Scientist: How does a nanobody grip a surface where greasy strand residues lie beside arginines and acidic side chains? That is the problem posed by this site on a GAF domain-containing protein from Herbidospora.

The target sequence is: MSGPGVEFLLANVLQGVADLSGVDGAALRLLDDTDRLRMVGATDEDGWVLERAGCSALSVPLIEGREVIGELTLYTHERHEWSRSEVEKGARLGELVVVALEAMAGGRTESSASGQVR

The starting nanobody is: QVQLVESGGGLVQAGGSLRLSCAASGFTLSKYSVWWYRQAPGKEREWVAAIYHGSGITWYADSVKGRFTISRDNAKNTVYLQMNSLKPEDTAVYYCNVLEWLDGGDAPQYWGQGTQVTVSA

The predicted pose of the binder on its target:
């Protein structure tokens, strides 16, 4: 798992989230150093689902400790009314994504992670 | 111009109430989930509450659950945070924000100047 392992792990995590949620796709955005949300991964590369009439999305905050660090979005290619249980499940999946992101950050070399972050 | 403006903060005694407003101009706020955050000097920005787009499902941090209520008035393009039973530890600058909807980048992504809430003992 060297080289592009972080990108591969992120893609697998997002696909797993979509599969467990029974949705068509998932996208991940993280807050950058200017407090703007930047897409860092998605199961759908072109993001075309965002522009289609009739699509539905569920966004949940990604929280580390008590701090918001980003958002996880689950989406369907058809209209869908999200239930409270689906929102709660999405939030729990968001917690797992935060754990996965922390593991990915801890698994990178210090020099590589530092150079990328700085 | 796309803008979110927080207002309604002030000085209040412990046990009191305030209602904060998050008013949007230049875009339709109901298309987005709206989240309230707060930050006290020297502390991390803490999530407080969220109201979900569409369904209006609400979430609260454990520290405010039962005391704060988030609501939405789509006709006024505004989200509110009703804060009851305020405690000195609720003292902070309060911010609202939308988090990015996957709609091709039309949603604003910014932090406003916030509104100061000060709760005296």
């Amino acid at each position: 798992m060297s080289g592009p392992g972080v990108e591969f792990l992120l893609a697998n995590v997002l696909q797993g989230v979509a599969d467990l949620s029974g949705v068509d796709g998932a996208a991940l955005r993280l807050l950058d150093d200017t407090d703007r949300l930047r897409m860092v991964g998605a199961t759908d590369e072109d993001g075309w689902v965002l522009e289609r009439a009739g699509c539905s999305a569920l966004s949940v905050p990604l929280i580390e400790g008590r701090e918001v660090i980003g958002e996880l979005t689950l989406y369907t290619h058809e209209r869908h009314e999200w239930s409270r249980s689906e929102v709660e499940k999405g939030a729990r999946l968001g917690e797992l994504v935060v754990v996965a992101l922390e593991a990915m950050a801890g698994g990178r070399t210090e020099s590589s992670a530092s150079g990328q972050v700085r | 111009q796309v803008q979110l403006v927080e207002s309604g903060g002030g000085l209040v005694q412990a046990g009191g109430s305030l209602r904060l407003s998050c008013a949007a101009s230049g875009f339709t706020l109901s298309k987005y989930s709206v989240w309230w955050y707060r930050q006290a000097p020297g502390k991390e920005r803490e999530w407080v509450a969220a109201i979900y787009h569409g369904s209006g499902i609400t979430w609260y941090a454990d520290s405010v659950k039962g005391r704060f209520t988030i609501s939405r008035d789509n006709a006024k393009n505004t989200v509110y945070l009703q804060m009851n039973s305020l405690k000195p530890e609720d003292t902070a600058v309060y911010y609202c924000n939308v988090l990015e909807w996957l709609d091709g980048g039309d949603a604003p992504q910014y932090w406003g100047q916030g509104t100061q809430v000060t709760v005296s003992a």

Colleague: The structures and binding changes I describe are all computed, not measured. Numbering runs sequentially along each chain, without an antibody scheme. Each trial mutates the best binder so far, the incumbent, and is compared with it.

Scientist: In the binder's CDR3, L99 rests on target L37, while E100 has no steady partner. Good or bad for binding: L99->R + E100->F?

Colleague: Bad, by prediction. No reliable pose emerges. Arginine may suit that hydrophobic neighbour poorly, but either mutation could be responsible.

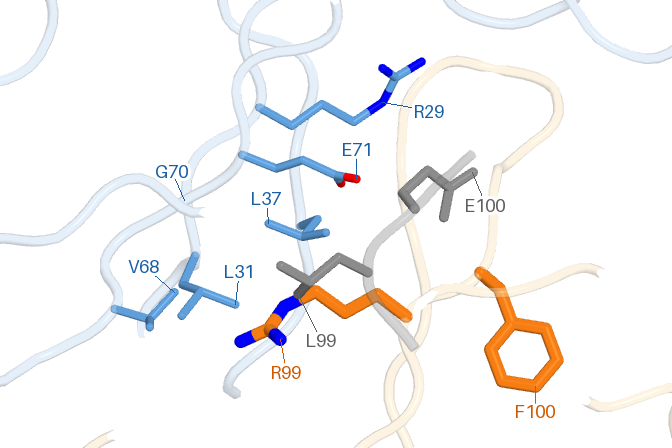
L99->R + E100->F near target L31, L37 and E71, with old side chains gray, new ones orange and target residues blue. Throughout, dashed lines are the polar contacts of just the one model drawn; the discussion ignores those that don't recur across predictions.

Scientist: Y52 in CDR2 lies against target L58 and S59, and W101 in CDR3 against target A57. How would you describe the impact of Y52->N + W101->Y?

Colleague: Positive, the prediction suggests, and both are carried forward. The pose shifts: N52 hydrogen-bonds to the target's S59 backbone, and Y101 grazes target R29. Binder I57 and W59 gain packing on target L58. Smaller side chains may let CDR2 settle against that strand.

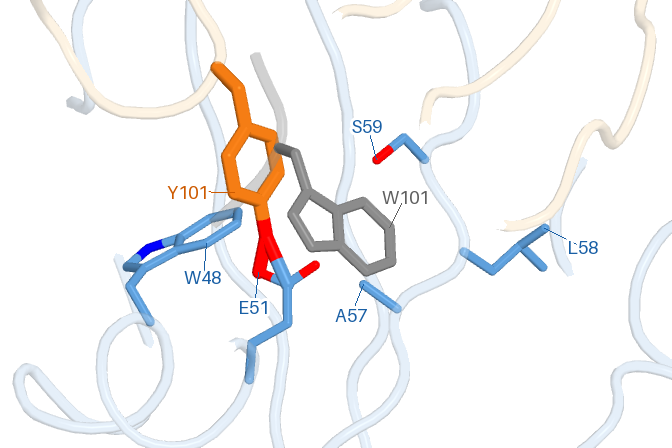
W101->Y, with target W48, E51 and A57.

Scientist: Besides Y101's light touch, CDR3 meets target R29 through a salt bridge from D103. Is Y101->L + D103->L harmful or helpful?

Colleague: Very harmful to predicted binding, apparently. The model finds no dependable placement. Two leucines may be poor company for that charged patch.

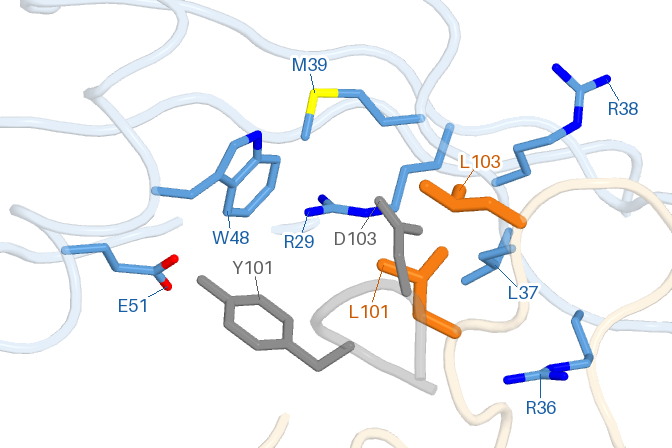
Y101->L + D103->L laid onto the earlier pose, near target R29, M39 and W48.

Scientist: Starting from those same contacts with target R29, in which direction does Y101->P + D103->G push binding?

Colleague: Nowhere much in the prediction, so the incumbent stays. The pose shifts, and both D103's salt bridge and one from binder E100 to target R36 disappear. However, E100's backbone bonds to target R29 and binder L102 meets target T73, which may compensate.

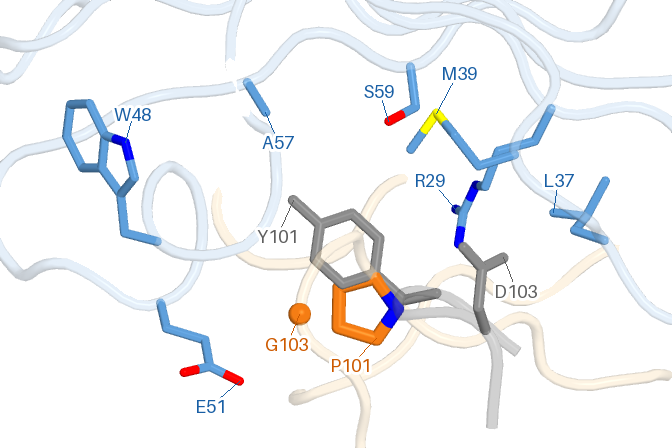
Y101->P + D103->G, with target R29, W48 and E51.

Scientist: W35 in CDR1 covers target P61 and V68. Does binding rise after W35->V?

Colleague: No, predicted binding falls steeply, and no convincing pose remains. This mutation stands alone, so the loss belongs to it. Valine is hydrophobic too, but probably too short to span those strand residues.

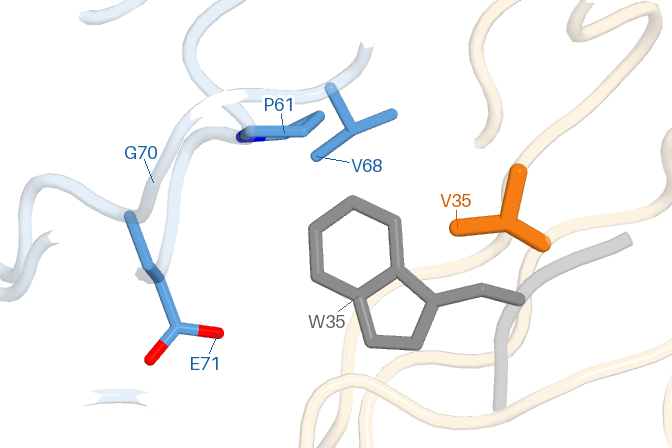
W35->V, with target P61 and V68.

Scientist: K31 in CDR1 has no lasting contact, and L99 sits against target L31 and L37. Is K31->D + L99->T good or bad for binding?

Colleague: Good, as computed, and this becomes the incumbent. D31 still has no steady partner, and T99 only brushes target L37. In the shifted pose, binder H53 meets target E51, binder D106 meets target R36, and the binder's G105 backbone bonds to target R29. The smaller threonine may let CDR3 resettle, though D31's charge could also contribute.

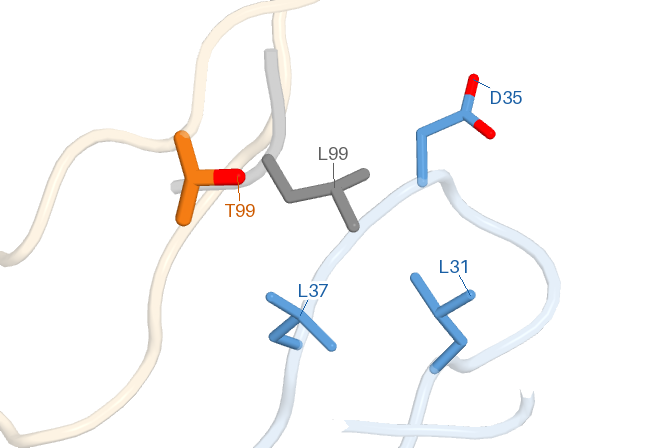
L99->T, with target L31, D35 and L37.

Scientist: Y101 now contacts target R29, E51 and E71, hydrogen-bonding to the last, and G105 has that backbone bond. What is the impact of Y101->R + G105->F?

Colleague: Strongly negative, most likely, going by the model. R101 forms a salt bridge with target E51 and F105 skims target W48, but binder H53 and D106 lose their recently gained packing. Perhaps the loop needs glycine's flexibility or tyrosine's fit more than another charge pair.

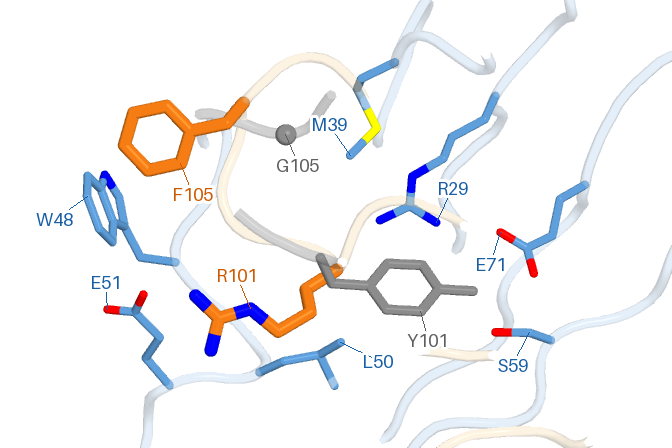
Y101->R + G105->F, with target R29, W48, E51 and E71.

Scientist: W59 in CDR2 spans target L58 through P61, plus helix residues V87 and A91, and bonds to the target's S59 backbone. D103 now pairs with target R52. Does W59->V + D103->S harm or help?

Colleague: It appears to harm modelled binding greatly, leaving no trustworthy pose. I suspect the lost tryptophan, since valine offers neither its broad ring nor its side-chain hydrogen bond, but this trial cannot separate the mutations.

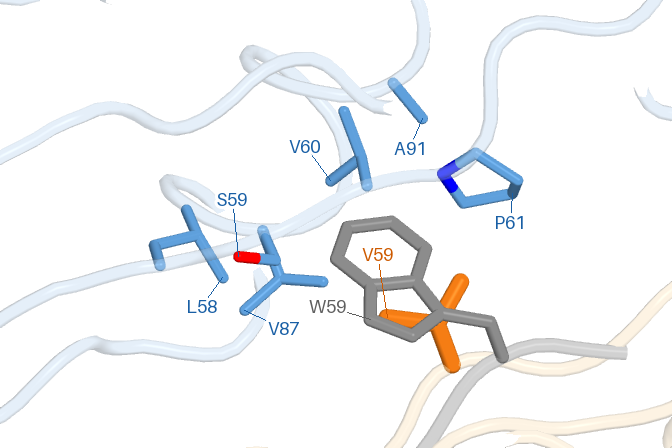
W59->V, with target L58, S59, V60, P61, V87 and A91.

Scientist: Q109 in CDR3 makes a backbone-to-backbone hydrogen bond with target D35. Which way does Q109->R push binding?

Colleague: Upward, in the prediction, and the mutation is kept. R109 forms a salt bridge with target D35 and lies along target L31 and L37. Arginine plausibly suits both chemistries, with a charged tip for the acid and a hydrocarbon stem for the leucines.

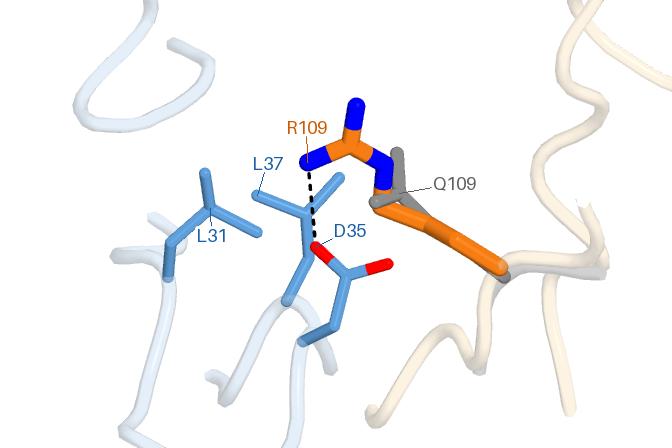
Q109->R, with target L31, D35 and L37.

Scientist: S55 in CDR2 lightly contacts target E51, A57 and W82, while D103 still pairs with target R52. Does binding rise with S55->R + D103->L?

Colleague: No, it is predicted to fall sharply. R55 pairs with target E81 and L103's backbone bonds to target R29, but the pose moves and binder Y101 loses target R29 and E71. The new bonds seemingly cannot repay that disruption.

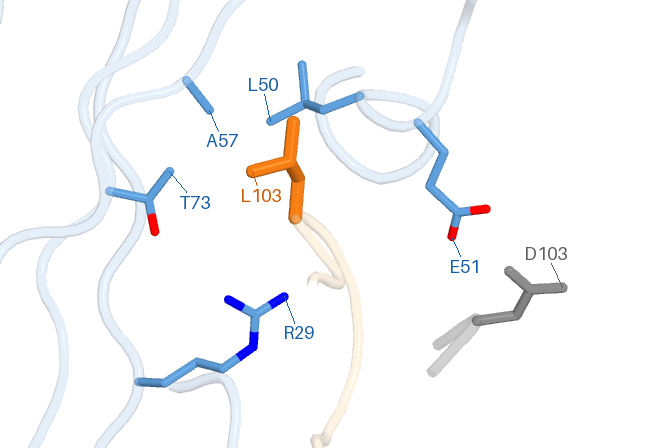
D103->L, with the old binder laid onto the new pose, near target R29, L50 and E51.

Scientist: G54 in CDR2 grazes target E51, and A107 in CDR3 bonds backbone to backbone with target L37. Good or bad: G54->R + A107->P?

Colleague: Very bad for computed binding. R54 bonds to the target's L50 backbone, but P107 has no steady contact, and binder W35, G105 and D106 each lose an interaction. Proline lacks an amide hydrogen and restricts the backbone, so it may spoil pairing with the strand, though R54 could share the blame.

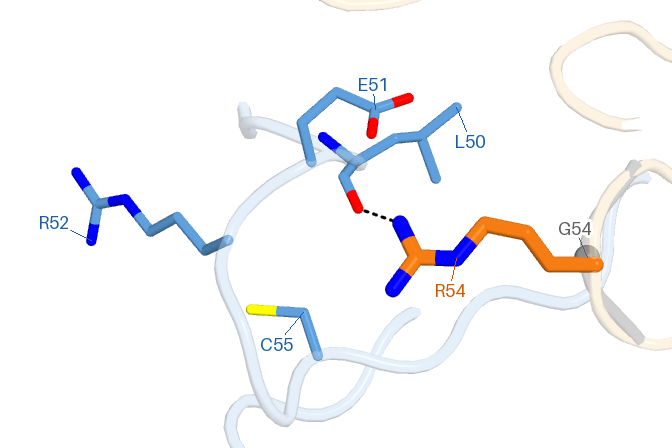
G54->R, with target L50, E51 and R52.

Scientist: G104 in CDR3 just reaches target W48, and R109 holds target L31, D35 and L37. How would you describe the effect of G104->F + R109->K?

Colleague: Most likely negative, with a large predicted loss. F104 finds target M39 and V49, but K109 makes no salt bridge, and binder Y101 leaves target R29 and E71. Lysine may not reproduce arginine's fit, or phenylalanine may distort the loop.

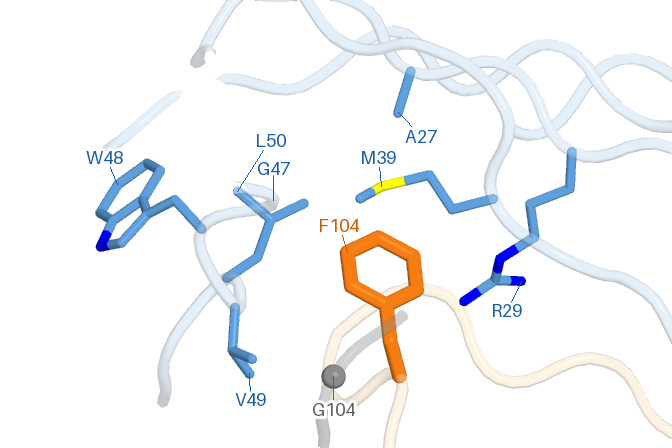
G104->F, with target M39, W48 and V49.

Scientist: N52 rests on target S59 and bonds to its backbone, while G54 brushes target E51. Is N52->Y + G54->N harmful or helpful?

Colleague: Harmful, the model suggests. Y52 keeps that bond and reaches target L58 and V87, while N54 makes only glancing contacts. The pose shifts, costing binder W47 its backbone bond with target R66 and moving binder W35 off target V68 onto other neighbours. The added bulk may displace the binder.

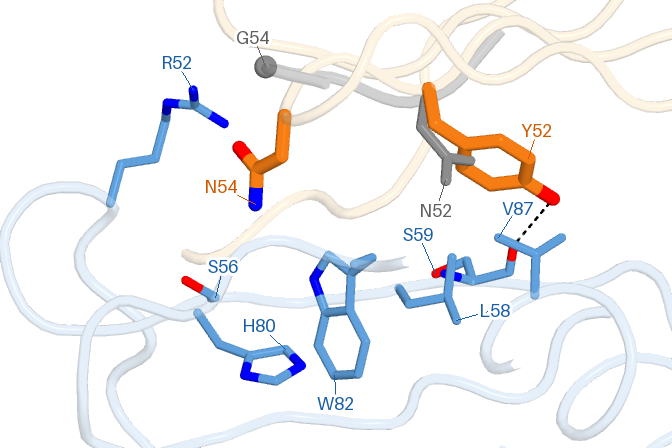
N52->Y + G54->N, with the old binder laid onto the new pose, near target L58, S59, W82 and V87.

Scientist: With N52 on target S59 and D103 paired with target R52, where does N52->M + D103->P push binding?

Colleague: Predicted binding stays about level, and the incumbent stands. M52 lies against target S59 and E71, and P103 against target W48. New packing may offset the lost polar bonds.

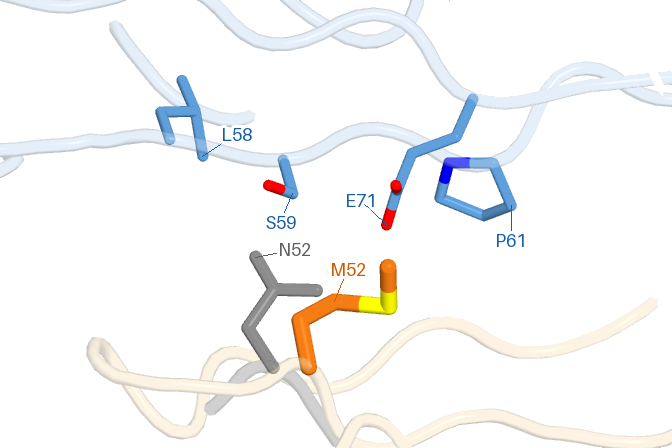
N52->M, with target S59 and E71.

Scientist: D106 in CDR3 contacts target R36, forms a salt bridge with target R38 and bonds to the target's M39 backbone. G104 skims target W48. Does G104->P + D106->G raise binding?

Colleague: No, computed binding drops a long way. P104 settles on target W48, but G106 retains only faint contacts, and binder G105 loses its bond to target R29. Removing the aspartate probably hurts, and proline may also constrain the turn.

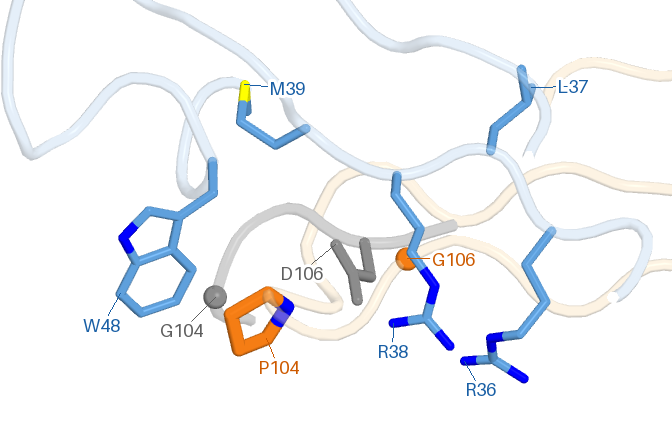
G104->P + D106->G, with target R36, R38, M39 and W48.

Scientist: I57 in CDR2 nestles among target L58, W82 and V87. Y101 lies on target R29 and bonds to target E71. Good or bad for binding: I57->M + Y101->N?

Colleague: Bad, by a wide predicted margin. Without a credible pose, there are no new contacts to explain it. Methionine may fit the hydrophobic patch less snugly, and asparagine lacks tyrosine's reach.

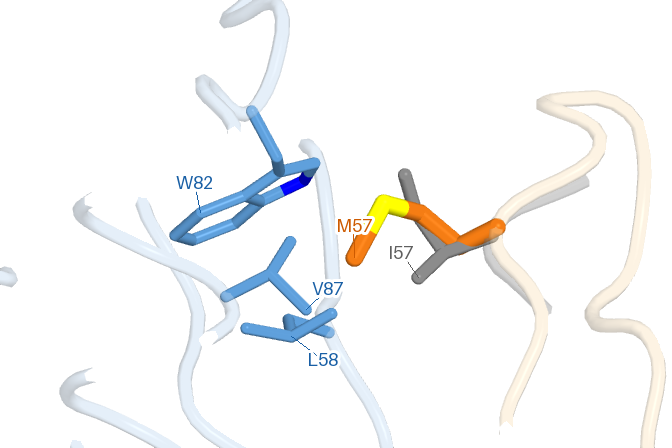
I57->M laid onto the earlier pose, near target L58, W82 and V87.

Scientist: Which design comes out best overall?

Colleague: The one carrying K31->D + Y52->N + L99->T + W101->Y + Q109->R. It is predicted to bind far better than the start, with a confidently modelled interface.

Its sequence is: QVQLVESGGGLVQAGGSLRLSCAASGFTLSDYSVWWYRQAPGKEREWVAAINHGSGITWYADSVKGRFTISRDNAKNTVYLQMNSLKPEDTAVYYCNVTEYLDGGDAPRYWGQGTQVTVSA

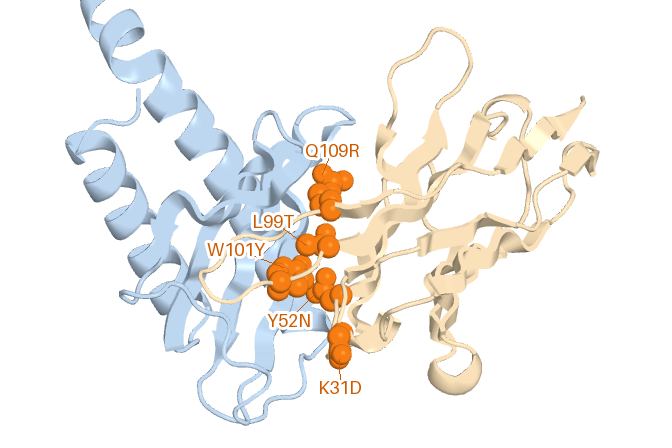
The whole final complex, with the target pale blue, the binder pale orange and side chains that differ from the start as orange spheres.

Scientist: So what does this target want from a binder?

Colleague: The predictions favor broad hydrophobic cover over target L58, P61, V68 and V87, supplied by binder W35, W47, I57 and W59. They also favor matched charges, with binder R109 at target D35 and binder D106 at target R38. Only W35 and R109 are supported by single mutations; the rest is inferred from paired changes and contacts.

The favored binder has small T99, Y101 reaching target E71, and a CDR3 backbone free to hydrogen-bond with target R29 and L37. Binder positions 52 and 103 allow some latitude, as does 101 in an earlier pose, each in particular pairings. The predictions argue against shrinking the tryptophans at 35 and 59, and against combinations that replace the glycines at 54, 104 or 105, or put leucine at 103 or proline at 107. They also give little reason to chase a new salt bridge at the expense of the packing around it.